User: The target is fumarate hydratase from Providencia, possibly a single domain of it: MMNTYDERTRLILAEIGRVTLRLLASDGVTKQGIVDKLKNDAKEEDNPARKSILDDAVNYLNSQI

The starting antibody Fv, numbered sequentially along each chain, is: VH: QVQLVQSGAEVKKPGSSVKVSCKASGGSLNNFYISWVRQAPGQGLEWMGWINSNLDRENYAQKFQGRVIITADESSNTAYMELNSLKSEDTAVYYCAKMPLFRIRPGGIRFIYHLDIWGQGTMVTVSS VL: DIVLTQTPLSLPVSLGDQASISCRSSQSLLNEFGLTNLHWYLQKPGQSPKLLIYKVSNRFSGVPDRFSGSGSGTDFTLKISRVEAEDLGVYFCSQTTLTRRHTFGAGTKLELK

Here is the predicted structure of the unmutated complex.
Amino acid sequence: MMNTYDERTRLILAEIGRVTLRLLASDGVTKQGIVDKLKNDAKEEDNPARKSILDDAVNYLNSQI
Amino acid sequence: QVQLVQSGAEVKKPGSSVKVSCKASGGSLNNFYISWVRQAPGQGLEWMGWINSNLDRENYAQKFQGRVIITADESSNTAYMELNSLKSEDTAVYYCAKMPLFRIRPGGIRFIYHLDIWGQGTMVTVSS
Amino acid sequence: DIVLTQTPLSLPVSLGDQASISCRSSQSLLNEFGLTNLHWYLQKPGQSPKLLIYKVSNRFSGVPDRFSGSGSGTDFTLKISRVEAEDLGVYFCSQTTLTRRHTFGAGTKLELK
């Protein structure tokens, strides 16, 4: 319960947070909206490390939320 | 527990196509990657590609790009691998295998990069 | 492309022997997140491969503790402390990239003398 998240997990949560804040500014935050934005960002990302972070954000959201 | 059951053996002529099925039970196809790996007789293992329904994406090994199509049908909980323009060198056993997404552990979420459950394999023989 | 080189390709043993199998990678497998996705699979005669060890040294569920994995960077080893008959078969090392692409070593056949 009181576990400190490692750096990779923090990066995943940060991408979810970034997209959530973006959607709040534009009206209408939904789980599907967050997932769709992250999927598109992942598809367009050329850096393998960041792409893996975005992919795992989607994998997490579709199985946990 | 997840199980992967593949379609039966096939004999094909050069130039034709084959489509192998991989039906998942004990878990939804949406909860893991499905990879396809082949093994020519007396040879090692060769990764062909994966599909992930959460990402709506496939990823193919460069060797098979343009010849392989990997798909999934969520309603039947079945993944498929289609290999086109078959050659005698494509004679092999074709496996599907599961890669789970992640596991919750102390210190974070651990994302998984190994194949834990494999199908029984499908022999595809390409001969004239 | 990452190439995995296994040695030996054939390893004859007697039951009860210690066995050691090497896997060398053409480049370091330590990724920028500090993880090493090097795995070991066993394919028994007539069967599908089965996972033994993941991330260098972690035994998969149900794998006996006589199996151990070690190594870092480019050099990795699988050890079997006392070979049993059910351990015979072909051992493959494998690596997985951050985009989940795989390569496999050529395999090491563990067989009776």
């Amino acid at each position: 319960m009181m576990n400190t998240y490692d750096e990779r997990t923090r990066l995943i949560l940060a991408e979810i947070g970034r997209v959530t804040l973006r959607l709040l500014a534009s009206d209408g935050v939904t789980k599907q909206g967050i997932v769709d934005k992250l999927k598109n960002d992942a598809k367009e990302e050329d850096n393998p490390a960041r792409k893996s972070i975005l992919d795992d954000a989607v994998n997490y959201l579709n199985s946990q939320i | 527990q997840v199980q992967l059951v593949q379609s039966g053996a096939e004999v094909k002529k050069p130039g034709s196509s084959v489509k192998v099925s991989c039906k998942a039970s004990g878990g939804s196809l949406n909860n893991f990657y499905i990879s396809w790996v082949r093994q020519a007789p007396g040879q090692g293992l060769e990764w062909m590609g994966w599909i992930n329904s959460n990402l709506d994406r496939e990823n193919y090994a460069q060797k098979f790009q343009g010849r392989v199509i990997i798909t999934a049908d969520e309603s039947s909980n079945t993944a498929y691998m289609e290999l086109n323009s078959l050659k005698s060198e494509d004679t092999a056993v074709y496996y599907c295998a599961k890669m789970p997404l992640f596991r919750i552990r102390p210190g974070g979420i651990r994302f998984i990069y190994h194949l834990d459950i494999w199908g029984q394999g499908t022999m595809v023989t390409v001969s004239s | 492309d990452i190439v995995l080189t296994q040695t030996p390709l054939s390893l004859p043993v007697s039951l009860g022997d210690q066995a050691s199998i090497s896997c060398r990678s053409s480049q370091s497998l330590l990724n920028e997140f500090g993880l090493t996705n090097l795995h070991w699979y066993l394919q028994k005669p007539g069967q599908s491969p089965k996972l033994l060890i993941y991330k260098v040294s972690n035994r998969f569920s149900g794998v006996p503790d006589r199996f151990s994995g070690s190594g870092s960077g480019t050099d990795f080893t699988l050890k079997i402390s006392r070979v049993e008959a059910e351990d015979l078969g072909v051992y493959f090392c494998s690596q997985t990239t951050l985009t989940r692409r795989h390569t496999f070593g050529a395999g090491t056949k563990l067989e009776l003398k």

Expert: All structures and binding effects discussed here are computed, not measured.

User: After heavy-chain Y33G and light-chain F33R, does binding to the target go down?

Expert: Yes, predicted binding goes down sharply. In the starting design, heavy-chain Y33 hydrogen-bonds to target N59, and light-chain F33 rests against target R8, A49 and I53. The variant cannot be placed reliably, so its contacts are unknown. Glycine removes a hydrogen-bonding ring and arginine brings positive charge near target R8, so either could be responsible. The starting design remains the current lead.

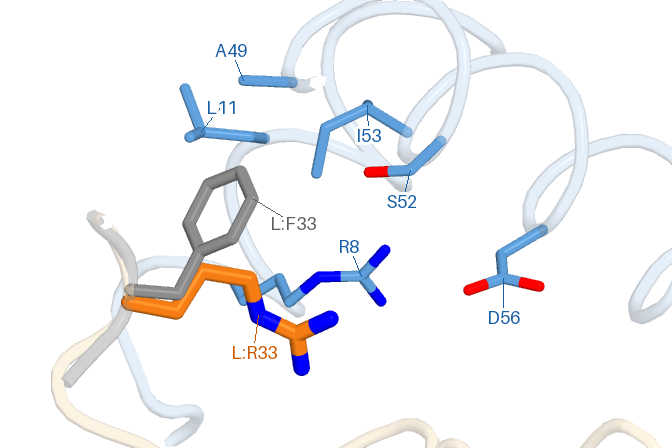
Light-chain F33R is overlaid on the earlier pose near target R8, A49 and I53, with the old side chain gray, the new one orange and target residues blue. Dashes in these pictures mark polar contacts in a single prediction; the text counts only contacts that most of the models share.

User: Is heavy-chain Y33L with heavy-chain I109F something I'd regret ordering?

Expert: Probably; predicted binding gets far worse. Leucine cannot make the tyrosine's hydrogen bond to target N59. Heavy-chain I109 fits against target T9 and Y60, where a rigid phenyl ring may be too bulky. No dependable structure emerges to show which substitution does the harm.

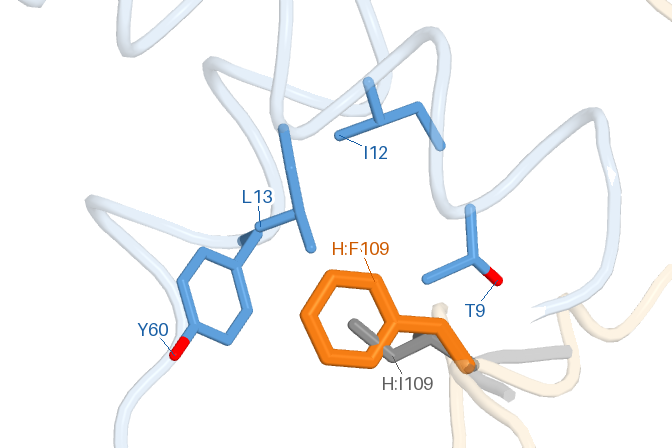
Heavy-chain I109F is shown with target T9, I12, L13 and Y60.

User: Sort heavy-chain Y33T plus R57H into one of three bins: stronger binder, weaker binder, or no change.

Expert: Weaker binder, by a large predicted margin, and its position on the target is uncertain. Threonine is probably too short to reach target N59. Histidine would likely give up the salt bridge from heavy-chain R57 to target D55, even if it eases repulsion from target K51.

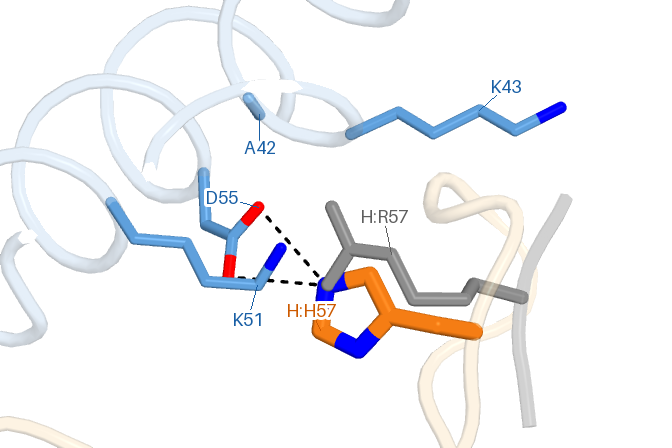
Heavy-chain R57H is shown with target K51 and D55.

User: Is the design with heavy-chain I109L alone a weaker or stronger partner for the target?

Expert: Apparently neither, according to the prediction. Leucine keeps the backbone hydrogen bond to target T9 and the contact with target Y60, though it loses the packing against T9. A similarly sized aliphatic side chain seems acceptable here, but it brings no gain and isn't carried forward.

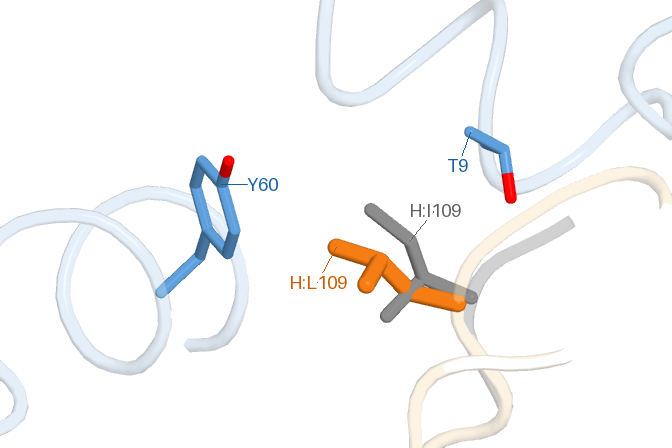
Heavy-chain I109L is shown with target T9 and Y60.

User: After heavy-chain G108N and F111S, does binding go down?

Expert: No, it is predicted to go up instead, and this design becomes the current lead. Heavy-chain G108 only grazes the target, whereas asparagine hydrogen-bonds to the backbone of target D6. Heavy-chain F111 lies against target I12, D56 and Y60; serine trades that packing for a hydrogen bond to D56, while heavy-chain Y113 loses its own bond to that aspartate.

Nearby heavy-chain residues gain contacts: F102 with target N59, I104 with target Y60, and I109 with target I12. Removing the ring may let the CDR-H3 loop settle closer, but neither substitution can be credited alone.

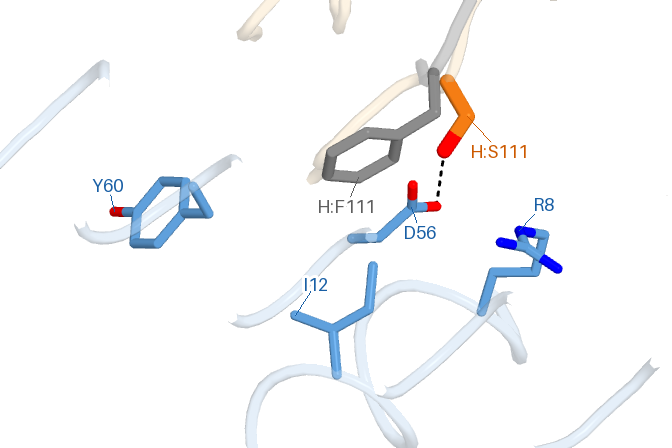
Heavy-chain F111S is shown with target R8, I12, D56 and Y60.

User: Would I regret adding heavy-chain Y33I and I104F, binding-wise?

Expert: Probably; computed binding falls far below the current lead's, with no trustworthy bound structure. Isoleucine cannot hydrogen-bond to target N59 as tyrosine does, and phenylalanine may crowd target Y60, which heavy-chain I104 touches. Every design replacing heavy-chain Y33 fares badly, which suggests the tyrosine matters, although each carries a second substitution.

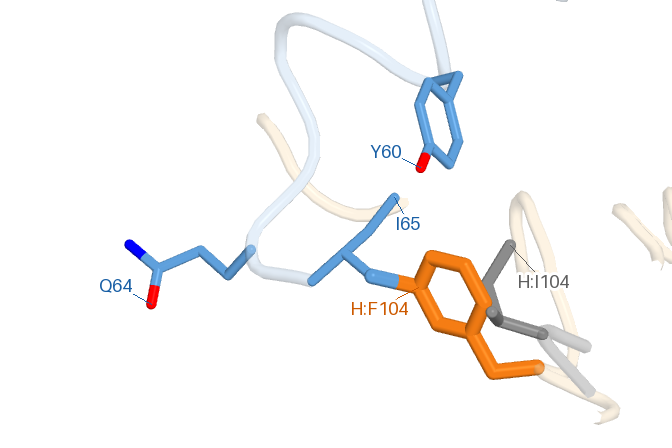
Heavy-chain I104F is shown with target Y60, Q64 and I65.

User: Which bin does heavy-chain I104Q go in: stronger, weaker, or no change?

Expert: Stronger binder, as modelled. Isoleucine's packing against target Y60 disappears, and glutamine only brushes target Q64. Elsewhere in the loop, heavy-chain N108 gains a hydrogen bond to target T9. A polar side chain may suit this edge of the interface and let its neighbours adjust, since its own contacts hardly explain the gain. The current lead now carries heavy-chain I104Q, G108N and F111S.

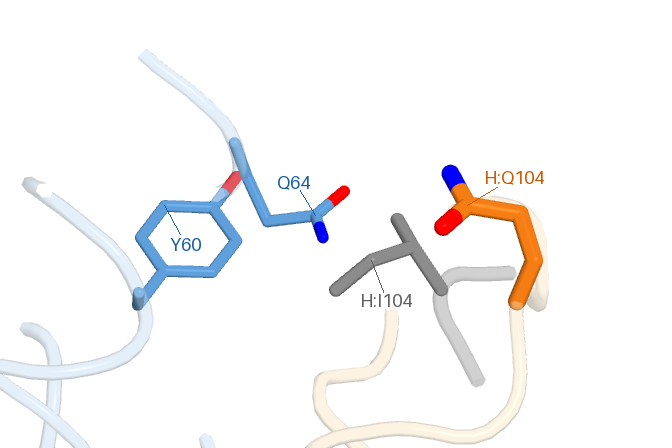
Heavy-chain I104Q is shown with target Y60 and Q64.

User: Do heavy-chain F102R and N108R make a weaker or stronger partner?

Expert: Much weaker, it appears from the prediction. In the current lead, heavy-chain F102 lies across target D56, N59, Y60 and Q64, while heavy-chain N108 hydrogen-bonds to target D6 and T9. Long, charged arginines may fit neither the ring's site nor the compact amide's, but the variant's placement is too uncertain to tell.

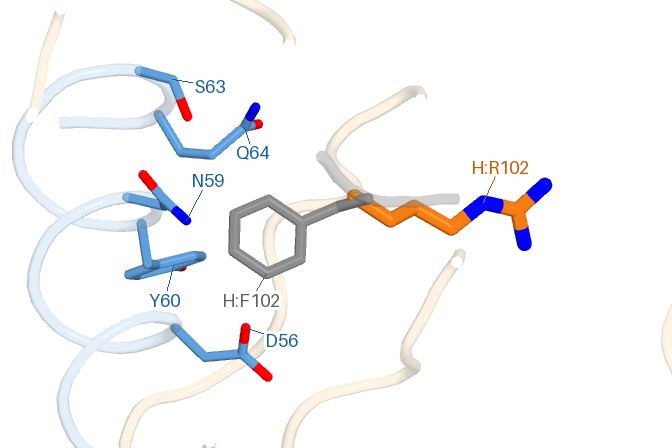
Heavy-chain F102R is overlaid on the earlier pose beside target D56, N59, Y60 and Q64.

User: With heavy-chain R110L and light-chain E32Q, does binding drop?

Expert: Yes, it is predicted to drop. Leucine loses the salt bridge from heavy-chain R110 to target D6 and scarcely reaches that residue. Light-chain Q32 touches target A49 just as the glutamate does. Heavy-chain F102 also exchanges its contacts with target D56, N59 and Q64 for one with S63. The lost charge pair is a plausible cause, though this design doesn't isolate it.

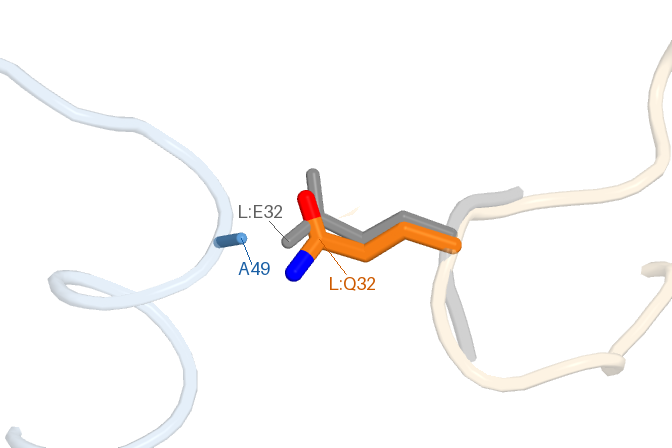
Light-chain E32Q is shown with target A49.

User: Is heavy-chain N52F with F102T an order I'd regret?

Expert: Probably; expected binding is far worse, and no clear binding arrangement emerges. Heavy-chain N52 hydrogen-bonds to target N59, which a phenylalanine side chain cannot do. Threonine at heavy-chain 102 would cover much less of the helix around target Y60 than the ring does. Either loss could matter.

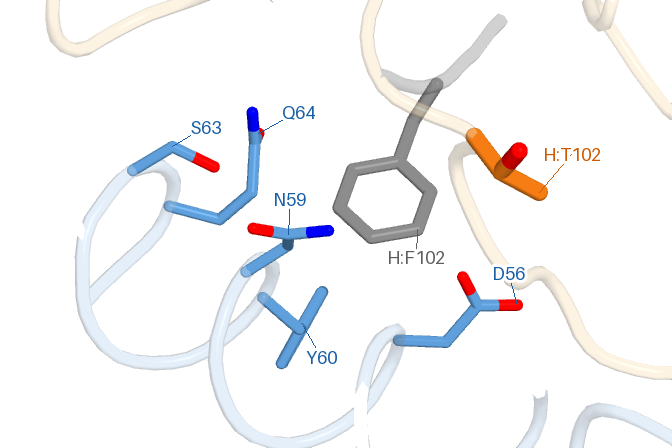
Heavy-chain F102T is overlaid on the earlier pose beside target D56, N59, Y60 and Q64.

User: Sort light-chain F33E: stronger binder, weaker binder, or no change.

Expert: Weaker binder, and the predicted loss is large. This CDR-L1 phenylalanine sits against target E7, R8, A49 and I53, and replacing it alone leaves no reliable complex. Glutamate might seem a match for target R8, but it probably sacrifices nonpolar packing while placing negative charge near target E7.

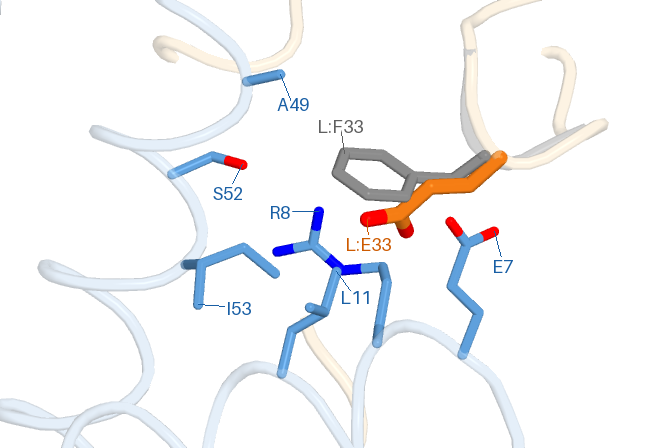
Light-chain F33E is overlaid on the earlier pose beside target E7, R8, A49 and I53.

User: Is the light-chain L98Y design a weaker or stronger partner?

Expert: Weaker, the prediction suggests. Leucine in CDR-L3 meets target A49 and S52, and tyrosine keeps both while adding target P48. The contacts alone don't explain the decline; perhaps the larger, more polar ring sits awkwardly against these small residues.

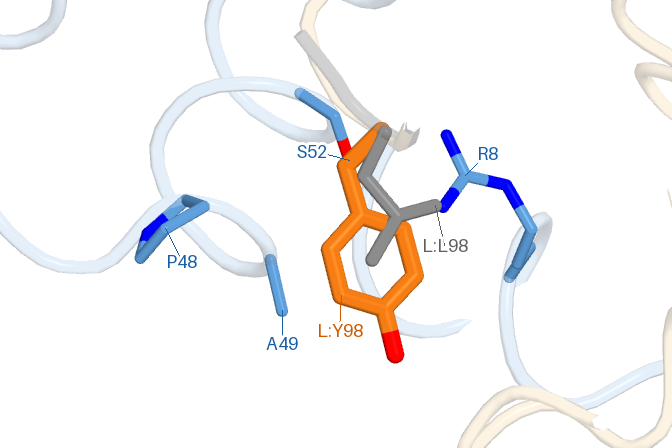
Light-chain L98Y is shown with target P48, A49 and S52.

User: After heavy-chain N54L and light-chain R100K, does binding go down?

Expert: Yes, computed binding goes down steeply, and the variant has no convincing placement. Heavy-chain N54 touches target N62 and makes a backbone hydrogen bond to it, while light-chain R100 forms a salt bridge with target D56. Leucine may suit that polar neighbour poorly, and lysine keeps the charge but lacks arginine's reach and broad hydrogen-bonding group. Their effects can't be separated.

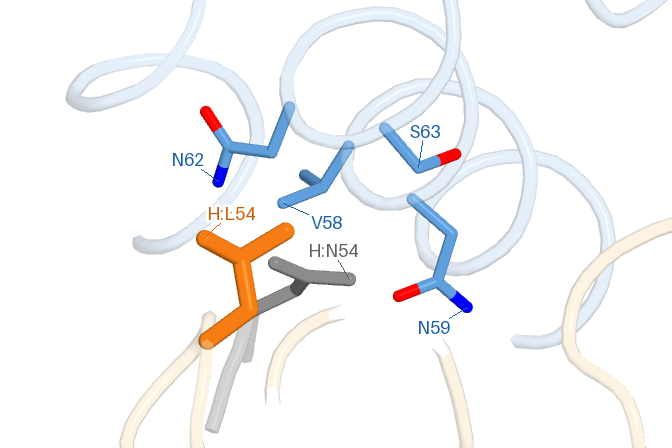
Heavy-chain N54L is overlaid on the earlier pose beside target V58, N59, N62 and S63.

User: Would I regret ordering light-chain L98A?

Expert: Probably; modelled binding gets worse. Alanine loses leucine's contacts with target A49 and S52 and touches P48 instead. Since tyrosine also falls short, this position seems to prefer a medium-sized nonpolar side chain.

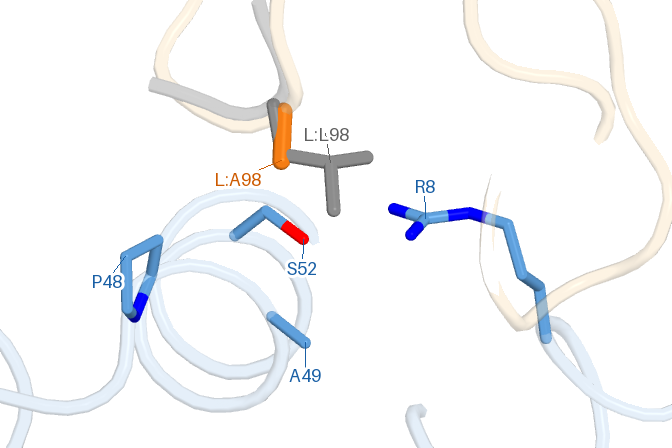
Light-chain L98A is shown with target P48, A49 and S52.

User: Where does heavy-chain F102Y belong: stronger, weaker, or no change?

Expert: Weaker, by a wide predicted margin. Tyrosine still meets target Y60 and picks up S63, but loses phenylalanine's contacts with target D56, N59 and Q64. Light-chain F33 also loses touch with target E7. The only addition is a hydroxyl, so the site may be too snug to accept it without displacing the ring.

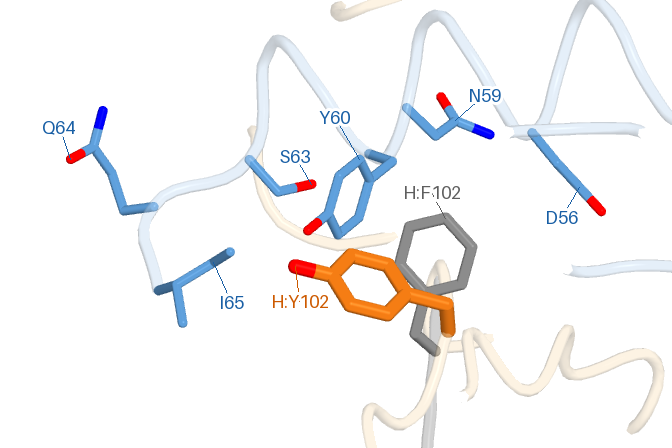
Heavy-chain F102Y is shown with target D56, N59, Y60, S63 and Q64.

User: Does heavy-chain L55T give a weaker or stronger partner?

Expert: Far weaker, going by the prediction. Like leucine, threonine contacts target D55 and V58. Elsewhere, heavy-chain S111 gains a hydrogen bond to target R8, and light-chain F33 loses its contact with target E7. These changes don't account for so large a fall. One possibility is that the shorter, polar threonine buries target V58 less well.

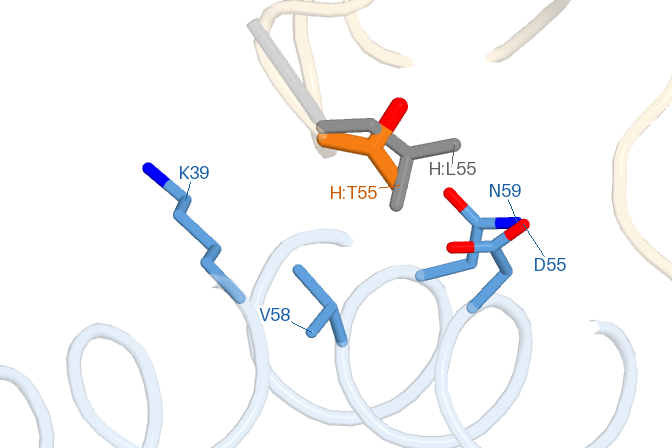
Heavy-chain L55T is shown with target D55 and V58.

User: Does binding go down after heavy-chain L101A?

Expert: Yes, it is expected to go down. Alanine retains leucine's contact with target N59, and heavy-chain N54 gains a hydrogen bond to target N62. However, heavy-chain F102 loses target D56 and Q64 while gaining S63. The leucine may therefore help hold the neighbouring ring in place.

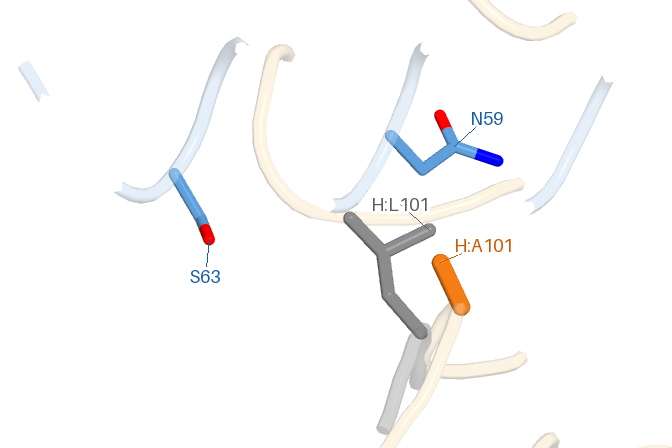
Heavy-chain L101A is shown with target N59 and S63.

User: Is heavy-chain I109L together with R110L something I'd regret?

Expert: Probably; predicted binding gets worse. Heavy-chain L109 keeps the backbone hydrogen bond to target T9 and contacts with I12 and Y60, but no longer packs against T9 or L13. Heavy-chain L110 gives up the salt bridge to target D6.

Heavy-chain Q104 gains a hydrogen bond to target Q64, but heavy-chain F102 loses that residue, heavy-chain N108 loses its bond to target T9, and light-chain F33 loses target E7. Heavy-chain R110L is the likelier cause, because both designs containing it decline, although I109L's neutral result comes from a different version of the loop.

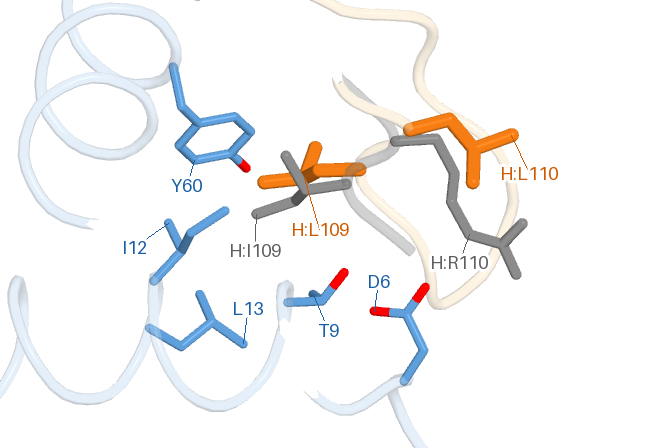
Heavy-chain I109L and R110L are shown with target D6, T9, I12, L13 and Y60.

User: Which design is best overall?

Expert: The current lead, with heavy-chain I104Q, G108N and F111S, is predicted to bind far better than the start, and its interface is modelled with confidence. Its sequence is: VH: QVQLVQSGAEVKKPGSSVKVSCKASGGSLNNFYISWVRQAPGQGLEWMGWINSNLDRENYAQKFQGRVIITADESSNTAYMELNSLKSEDTAVYYCAKMPLFRQRPGNIRSIYHLDIWGQGTMVTVSS VL: DIVLTQTPLSLPVSLGDQASISCRSSQSLLNEFGLTNLHWYLQKPGQSPKLLIYKVSNRFSGVPDRFSGSGSGTDFTLKISRVEAEDLGVYFCSQTTLTRRHTFGAGTKLELK

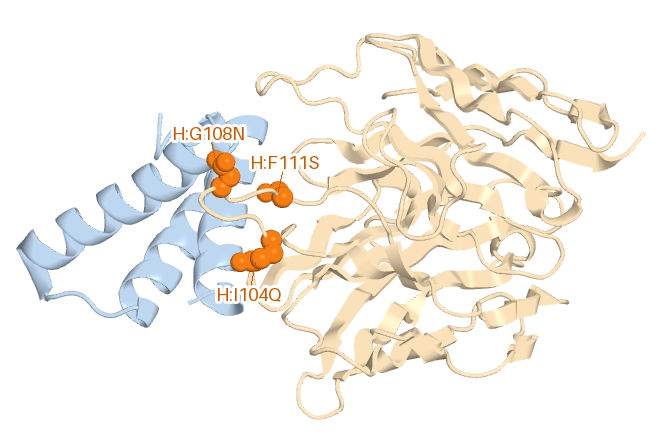
The whole final complex is shown with the target pale blue, the binder pale orange, and heavy-chain I104Q, G108N and F111S as orange spheres.

User: What does this target want from a binder?

Expert: The predictions favor closely fitted nonpolar side chains against its helices. Single substitutions give the clearest support to phenylalanine at heavy-chain 102 by target Y60, phenylalanine at light-chain 33 by target A49 and I53, and leucines at heavy-chain 55 and 101 and light-chain 98. Heavy-chain 109 appears to suit a branched aliphatic residue.

Around these, they favor polar partners: heavy-chain Y33 and N52 for target N59, heavy-chain N54 for target N62, and arginines at heavy-chain 57, heavy-chain 110 and light-chain 100 for target D55, D6 and D56, respectively. That evidence comes from paired substitutions, so each role is less certain. In the heavy-chain CDR-H3 loop, they favor glutamine at 104 and the hydrogen-bonding combination of N108 and S111.

They argue against shrinking those leucines, enlarging light-chain L98, removing salt bridges to the target's aspartates, putting charge in place of either key phenylalanine, or adding even a hydroxyl to heavy-chain F102.